# Mutations in an antibody Fv directed at an ATP synthase delta/epsilon domain

The target is the ATP synthase F1 complex delta/epsilon subunit N-terminal domain-containing protein from the Microgenomates group.

Target sequence: MNMTDELLTVEISSPDKQIWHGTAESVSSENSAGVFDILPFHANFITIIEDKPIKIKTLDKTEEFKFANSILYVSLNKVLIYTL

Starting Fv, numbered sequentially along each chain: VH: QVQLVQSGAEVKKPGSSVKVSCKASGGTFKFLALSWVRQAPGQGLEWMGGIIIGFEITNYAQKFQGRVTITADESTSTAYMELSSLRSEDTAVYYCARLRIRIGGDGGLDIWGQGTMVTVSS VL: DIQMTQSPSTLSASVGDRVTITCRASQSISDWLAWYQQKPGKAPKLLIYKADTLHSGVPSRFSGSGSGTEFTLTISSLQPDDFATYYCQQLYDDELTFGGGTKVEIK

In silico complex, binder last:
């Protein structure tokens, strides 16, 4: 069952659509306090990201997204990203 | 700046429900995280639950699980807290408040509504 | 859930006194702790977030410290405006629990 217990599940969405989903080894970005990295078993975390790259390192490659504004939420190995 | 304005005081009978509104202005509603906090007369603050608007994710305190429902209406920039099966012990002031999320991991309820008195009496 | 225990529940003090209020968490919450001030008939006001950072507009006589399970709020020289009830709140997990409160009264 649990190959994904060591991975994050990541979803990026807007009001109208799902922009991306998958599993990842890490998610990295930057808020007004500086850069951050989210690994599996990360503590609960919520932040606004303003015009900074969001890097999603999958098993195969690194995906990169950039939004003017987004909110990022982390709980129980799930990373949810919402943008307009 | 974000402002939170709540609906007016209510008097309710035991066994009924109450739905308190919290209208947000001055920001982007979908990027808000809101909490509901109550305070019985002479008592401390009690966190009831919250909503992360853009994700539509709700969390409830275990004490209120099954009796509380938190929702949001994006078209009116208004969040709601509904508490069912009211008892006299539910007499309290009910607050909505914004959870600060700008810098991540540090939280705090930095903007509060004015409070809504709900009185439950027979 | 994470239980937050505040002490003392009531504290009598005079203007000019140094006041210390403590808050203990039932498990480590890192520095994810906030402090609030509340006066009768009014909504609470955020004083400190992330255990030790003053919120905008809060007088410098207020300070916070601690991490893990033990936290303190200190008022270095109590002013008349500071007679109020103070609450801590943990923000570590999904249920954002408050401490029971500490009422600071005039002696």
């Amino acid at each position: 069952m649990n190959m994904t217990d060591e991975l994050l599940t990541v979803e990026i969405s807007s009001p109208d659509k799902q922009i991306w989903h998958g599993t990842a080894e890490s998610v990295s970005s930057e808020n007004s306090a500086g850069v951050f990295d989210i690994l599996p078993f990360h503590a609960n975390f919520i932040t606004i990201i303003e015009d900074k790259p969001i890097k999603i390192k999958t098993l195969d490659k690194t995906e990169e997204f950039k939004f003017a504004n987004s909110i990022l939420y982390v709980s129980l190995n799930k990373v949810l990203i919402y943008t307009l | 700046q974000v402002q939170l304005v709540q609906s007016g005081a209510e008097v309710k009978k035991p066994g009924s429900s109450v739905k308190v509104s919290c209208k947000a202005s001055g920001g982007t509603f979908k990027f808000l995280a809101l909490s509901w906090v109550r305070q019985a007369p002479g008592q401390g603050l009690e966190w009831m639950g919250g909503i992360i608007i853009g994700f539509e994710i709700t969390n409830y305190a275990q004490k209120f699980q099954g009796r509380v429902t938190i929702t949001a209406d994006e078209s009116t920039s208004t969040a709601y807290m509904e508490l069912s099966s009211l008892r006299s012990e539910d007499t309290a002031v009910y607050y909505c408040a914004r959870l600060r999320i700008r810098i991540g991991g540090d939280g705090g309820l930095d903007i509060w509504g004015q409070g809504t008195m709900v009185t439950v009496s027979s | 859930d994470i239980q937050m225990t505040q002490s003392p529940s009531t504290l009598s003090a005079s203007v000019g006194d140094r006041v210390t209020i403590t808050c203990r968490a039932s498990q480590s919450i890192s520095d994810w702790l906030a402090w609030y001030q509340q006066k009768p008939g009014k909504a609470p006001k955020l004083l400190i977030y992330k255990a030790d950072t003053l919120h905008s507009g809060v007088p410098s006589r207020f300070s916070g410290s601690g991490s893990g399970t033990e936290f303190t709020l200190t008022i270095s020289s109590l002013q008349p405006d500071d007679f109020a009830t103070y609450y801590c709140q943990q923000l570590y997990d999904d249920e954002l629990t408050f401490g029971g409160g500490t009422k600071v009264e005039i002696k």

All structures and outcomes here come from computational prediction, and none is measured in a laboratory.

## 1. Heavy Lys30 to Ala

Mutating heavy Lys30 to Ala, in CDR-H1, is predicted to be helpful, and the variant becomes the working design. The lysine lies against target Tyr82 and hydrogen-bonds to it, whereas alanine only grazes target Tyr82 and Leu84. Heavy Phe31 now reaches target Ser70, although heavy Ile101 loses a backbone hydrogen bond with target Ile48. These contacts do not readily explain the gain.

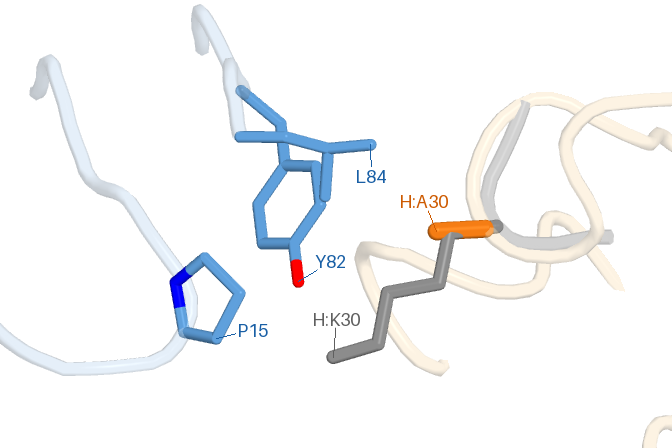
Heavy Lys30 (gray) to Ala (orange), with target Pro15, Tyr82 and Leu84 in blue. Only one of the repeated predictions is pictured each time, with dashes for its possible hydrogen bonds; a bond that most other predictions lack is treated as absent in the text.

## 2. Heavy Phe31 to Leu, heavy Gly104 to Lys, light Asp94 to Ser

With heavy Phe31 to Leu, heavy Gly104 to Lys and light Asp94 to Ser, computed binding goes down sharply. In the working design, Phe31 covers target Asn69, Ser70, Ile71, Tyr82 and Leu84, while the other two residues make only glancing contact. The variant cannot be placed reliably on the target, so the loss cannot be traced to one mutation.

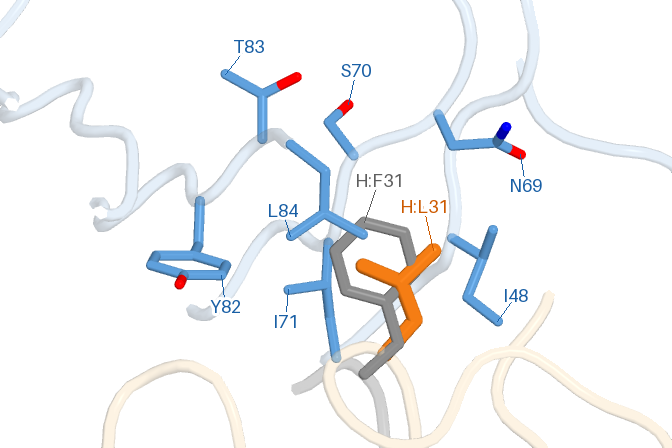
Heavy Phe31 to Leu, near target Asn69, Ile71 and Tyr82.

## 3. Heavy Phe31 to Gly

Heavy Phe31 to Gly is predicted to be severely damaging, and no dependable model of the complex emerges. Removing the side chain probably uncovers the nonpolar surface around target Ile71 and may also loosen CDR-H1.

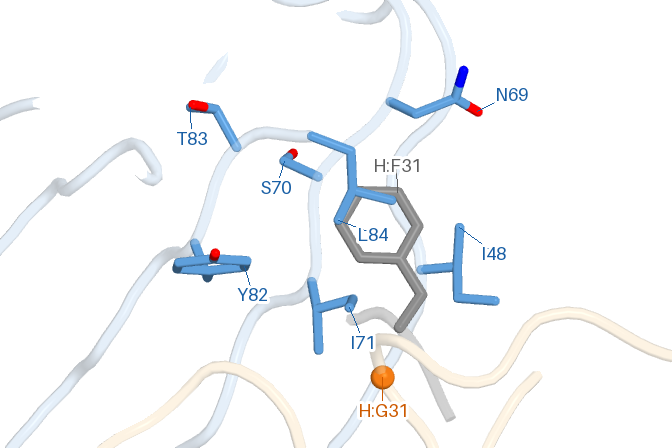
Heavy Phe31 to Gly, beside target Ile71, Tyr82 and Leu84.

## 4. Heavy Ile103 to Gly

Heavy Ile103 to Gly, in CDR-H3, comes out ahead in the prediction and is carried forward. The isoleucine rests on target loop residues Asn31 and Ala33, which glycine merely brushes. In exchange, heavy Ile101 recovers its backbone pairing with target Ile48, and heavy Arg102 gains a backbone hydrogen bond to target Ser32 and a salt bridge with target Glu50. A small, flexible residue seems to let the loop settle where its neighbours can bond.

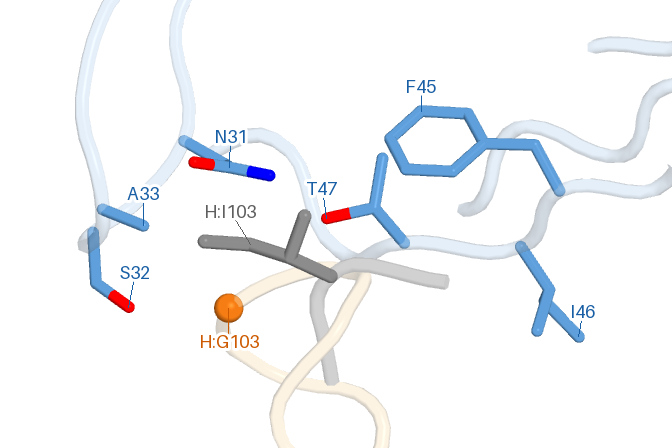
Heavy Ile103 to Gly, with target Asn31, Ser32, Ala33 and Thr47.

## 5. Heavy Phe31 to Trp, Gly103 to Phe, Gly104 to Arg

Together, heavy Phe31 to Trp, Gly103 to Phe and Gly104 to Arg are expected to reduce affinity greatly. Beforehand, Phe31 fits among target side chains, Gly103 skims the target's Asn31 loop, and the Gly104 backbone bonds to target Thr47. Larger residues may crowd these sites, but the variant has no reliable modelled position in which to check this.

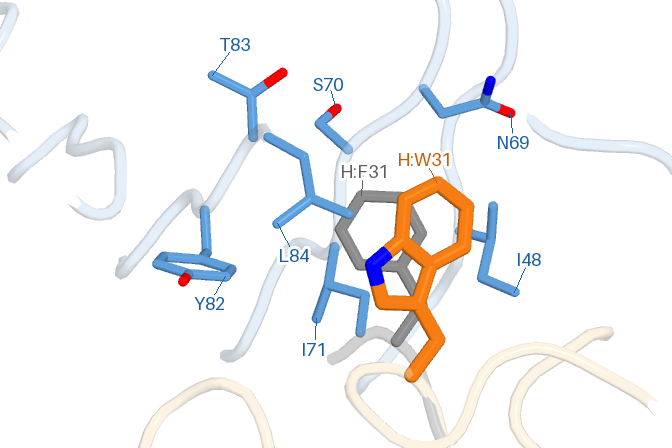
Heavy Phe31 to Trp, among target Ile48, Ile71 and Tyr82.

## 6. Heavy Phe31 to Ile

Changing heavy Phe31 to Ile is predicted to be harmful. Isoleucine still meets target Ile48, Asn69 and Ile71 but gives up Ser70, Tyr82, Thr83 and Leu84. The hydrogen bond from light Asp94 to target Asn44 also disappears. Hydrophobicity alone appears insufficient, and a side chain that branches next to the backbone may fit poorly here.

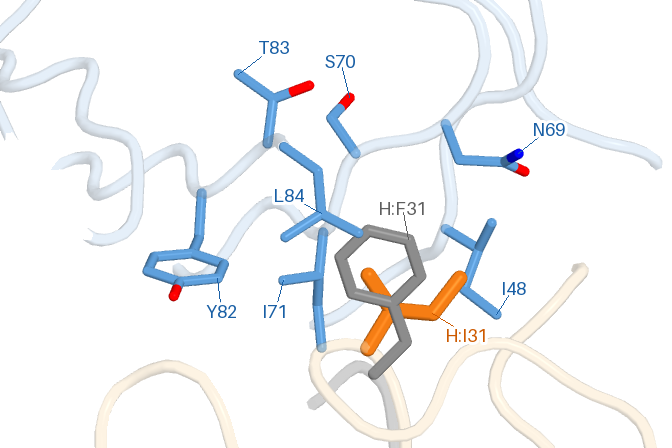
Heavy Phe31 to Ile, with target Ile48, Asn69, Ile71 and Tyr82.

## 7. Heavy Gly104 to Tyr

Heavy Gly104 to Tyr comes out behind in the prediction. The new ring lies against target Phe45, but the glycine's backbone bond to target Thr47 is lost. Elsewhere, CDR-H3 gains packing on target Thr47 and a backbone bond with Ile46, while losing its bonds to Ile48 and Ser32 and its contact with Ile71. Accommodating the ring apparently shifts the loop at a net cost.

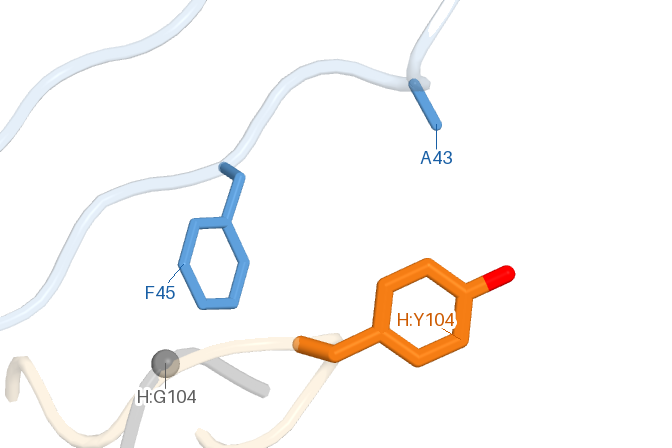
Heavy Gly104 to Tyr near target Ala43 and Phe45, with the old binder overlaid on the new pose.

## 8. Heavy Ile52 to Asn

Computed binding goes down steeply on mutating heavy Ile52 to Asn. The isoleucine, in CDR-H2, sits against target Ile46 and Tyr73, and without it the prediction finds no convincing arrangement. Asparagine is similar in size, so the likely penalty is burying a polar amide against a nonpolar surface.

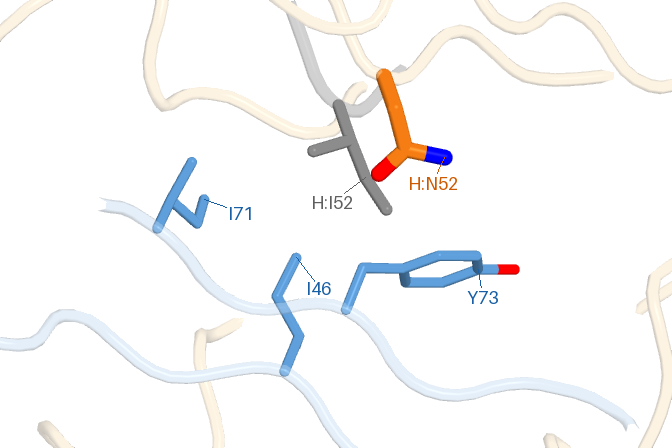
Heavy Ile52 to Asn, facing target Ile46, Ile71 and Tyr73.

## 9. Heavy Thr28 to Ile, Phe31 to Gln, Phe55 to Met

The combination of heavy Thr28 to Ile, Phe31 to Gln and Phe55 to Met is predicted to be very harmful. Position 28 stays peripheral, Gln31 retains only target Ile71, and Met55 keeps most of the ring's partners but loses target Ile81. CDR-H3 also gives up packing on target Ile71 and a bond to Thr47. Thinner packing at both phenylalanine sites is a plausible cause, though their shares cannot be separated.

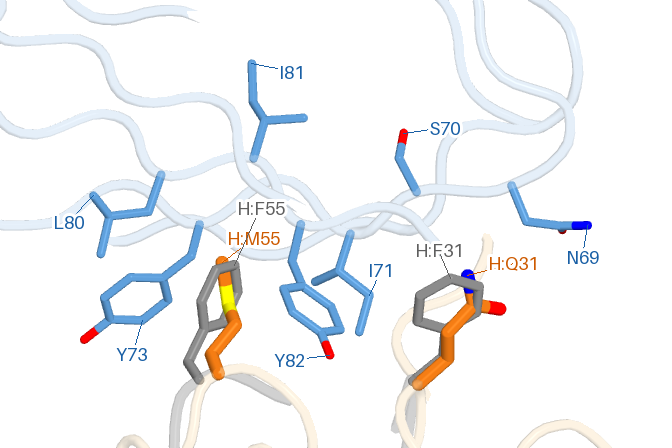
Heavy Phe31 to Gln and Phe55 to Met, with target Ile71, Tyr73, Ile81 and Tyr82.

## 10. Heavy Gly54 to Ala, Arg102 to Lys, Gly105 to Ser

Heavy Gly54 to Ala, Arg102 to Lys and Gly105 to Ser are jointly expected to enhance affinity greatly, and all three enter the working design. The alanine's methyl group turns a faint contact with target Tyr82 into packing. Lys102 preserves the salt bridge with target Glu50 and the bonds to Ser32 and Thr47, and adds a backbone pairing with Ser32. Where Gly105 has no lasting contact, serine rests on target Ile46 and hydrogen-bonds to its backbone.

These additions seem to outweigh the loss of heavy Phe31's contact with target Thr83 and light Asp94's bond to target Asn44. No single mutation can be given the credit.

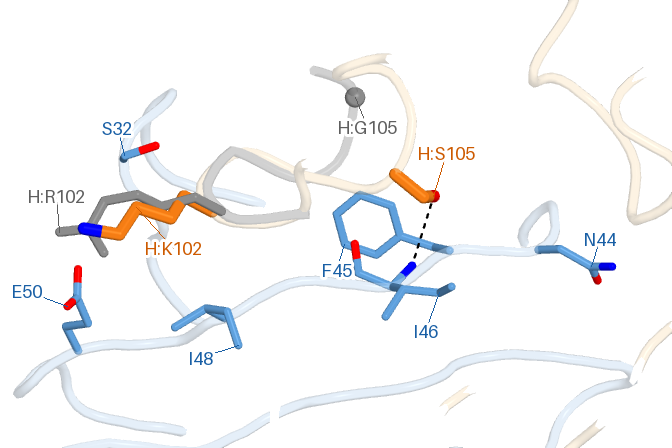
Heavy Arg102 to Lys and Gly105 to Ser, with target Ser32, Ile46 and Glu50.

## 11. Heavy Phe31 to Leu

On its own, heavy Phe31 to Leu is predicted to be tolerated, but it offers no clear gain and Phe31 stays. Leucine holds target Asn69, Ser70 and Ile71 while releasing Ile48, Tyr82 and Leu84. Heavy Ala30 and Thr28 take up the last two, which may compensate. The loss in trial 2 may therefore reflect the accompanying mutations or the earlier background.

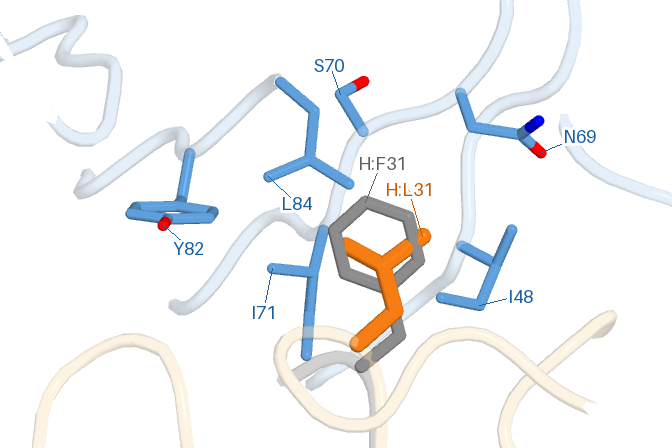
Heavy Phe31 to Leu, beside target Asn69, Ser70 and Ile71.

## 12. Heavy Thr28 to His, Phe31 to Leu, Asp106 to Ile

A variant carrying heavy Thr28 to His, Phe31 to Leu and Asp106 to Ile comes out behind in the prediction. Leu31 again covers less surface, while His28 meets target Leu84 and heavy Ala30 and Glu74 engage target Tyr82. Ile106 scarcely reaches target Ile46, yet heavy Ile101 trades packing on target Ile71 for Thr47 and loses its backbone bonds to Thr47 and Ile48. Since Leu31 alone is tolerated, the disturbed CDR-H3 is the likelier cause.

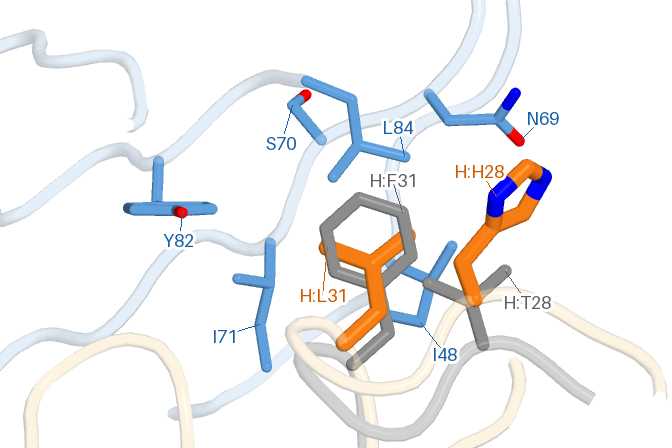
Heavy Phe31 to Leu and Thr28 to His, with target Ile71, Tyr82 and Leu84.

## 13. Light Asp93 to Ser

Light Asp93 to Ser, in CDR-L3, leaves computed binding essentially unchanged and is not kept. Neither residue makes persistent contact with the target. Neighbouring light Asp94 regains its hydrogen bond to target Asn44, with no evident benefit.

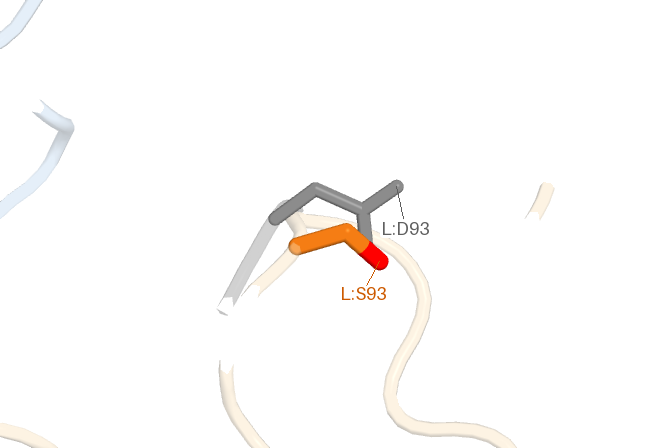
Light Asp93 to Ser, with no target residue near enough to be drawn.

## 14. Heavy Thr28 to His, heavy Phe31 to Leu, light Asp31 to Asn

Combining heavy Thr28 to His, heavy Phe31 to Leu and light Asp31 to Asn is predicted to be harmless but no better, so the working design stands. Leucine contacts only target Ile71 and Leu84, but heavy His28 also leans on Leu84 and heavy Ala30 on target Tyr82, perhaps making up the difference. Light position 31 stays off the interface. The result points to heavy Ile106 as the liability in trial 12.

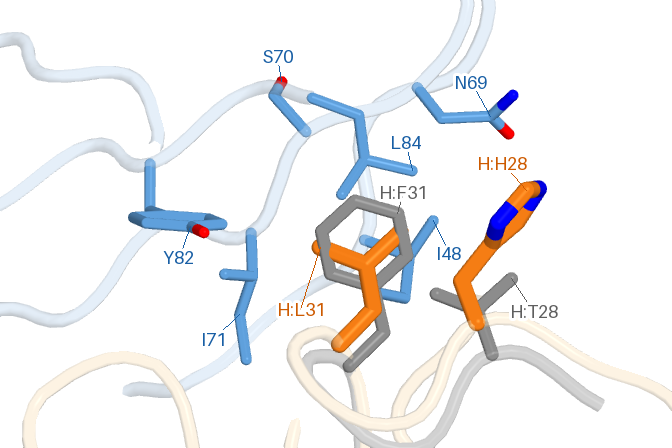
Heavy Phe31 to Leu and Thr28 to His, near target Asn69, Ile71 and Leu84.

## 15. Heavy Asp106 to Ile

Heavy Asp106 to Ile alone is predicted to be damaging. The aspartate has no stable target contact, and isoleucine only grazes target Ile46. As in trial 12, heavy Ile101 comes to rest on target Thr47 and loses its backbone bonds to Thr47 and Ile48. Heavy Phe31 also parts from target Leu84. Position 106 thus seems to act indirectly, through the shape of CDR-H3.

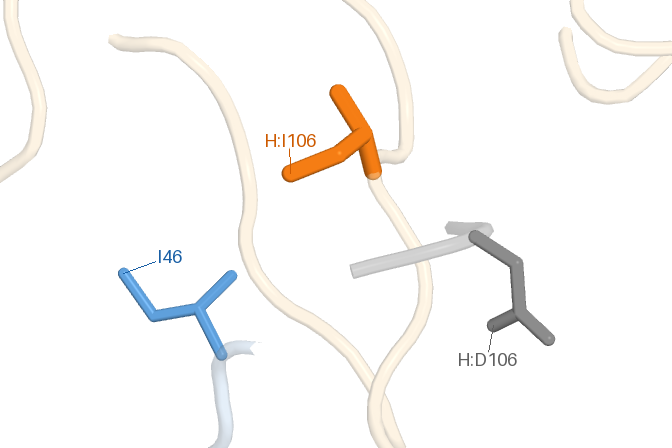
Heavy Asp106 to Ile, with target Ile46.

## 16. Heavy Phe55 to Met

Mutating heavy Phe55 to Met is expected to reduce affinity. Methionine keeps target Ile71, Tyr73, Leu80 and Ile81 but loses Tyr82, and new packing of heavy Lys102 on target Ser32 does not make up for it. A flat, rigid ring probably spans these target strands better than a flexible chain.

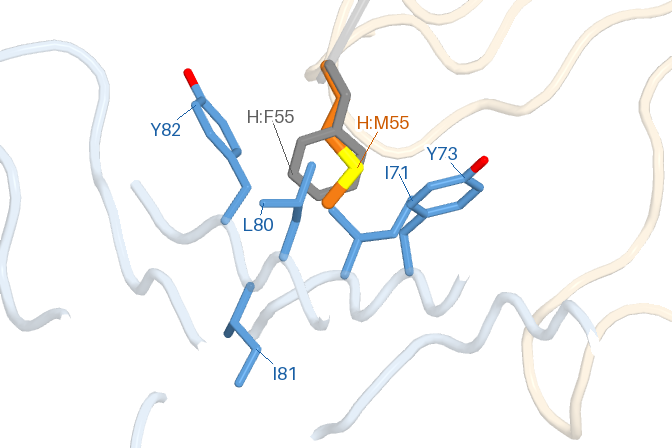
Heavy Phe55 to Met, with target Ile71, Tyr73, Leu80, Ile81 and Tyr82.

## The final design and what the target favors

The best design is that of trial 10, with computed binding far above that of the starting Fv. It carries heavy Lys30 to Ala, Gly54 to Ala, Arg102 to Lys, Ile103 to Gly and Gly105 to Ser.

Final sequence: VH: QVQLVQSGAEVKKPGSSVKVSCKASGGTFAFLALSWVRQAPGQGLEWMGGIIIAFEITNYAQKFQGRVTITADESTSTAYMELSSLRSEDTAVYYCARLRIKGGSDGGLDIWGQGTMVTVSS VL: DIQMTQSPSTLSASVGDRVTITCRASQSISDWLAWYQQKPGKAPKLLIYKADTLHSGVPSRFSGSGSGTEFTLTISSLQPDDFATYYCQQLYDDELTFGGGTKVEIK

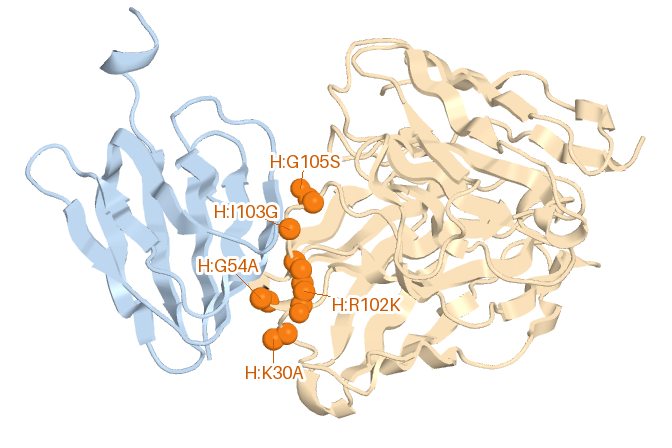
The final complex, with the target in pale blue, the binder in pale orange and the mutated side chains as orange spheres.

The predictions favor hydrophobic heavy-chain residues over the target strands bearing Ile46, Ile48, Ile71, Tyr73 and Tyr82. Heavy Phe31, Ile52 and Phe55 carry this packing, alongside Ala54 and the untested Ile57 and Ile101. Position 31 accepts leucine in the final background, whereas isoleucine and especially glycine fare poorly in earlier ones. Asparagine at 52 and methionine at 55 are also disfavored.

They also favor a CDR-H3 whose backbone can hydrogen-bond to target Ser32 and along Ile46 to Ile48. This goes with a positive residue at heavy 102 facing target Glu50, glycines at 103 and 104, serine at 105 and aspartate at 106. Bulk at 103 or 104 and isoleucine at 106 are best avoided, since in the models the side-chain contact they offer comes at the expense of backbone bonds.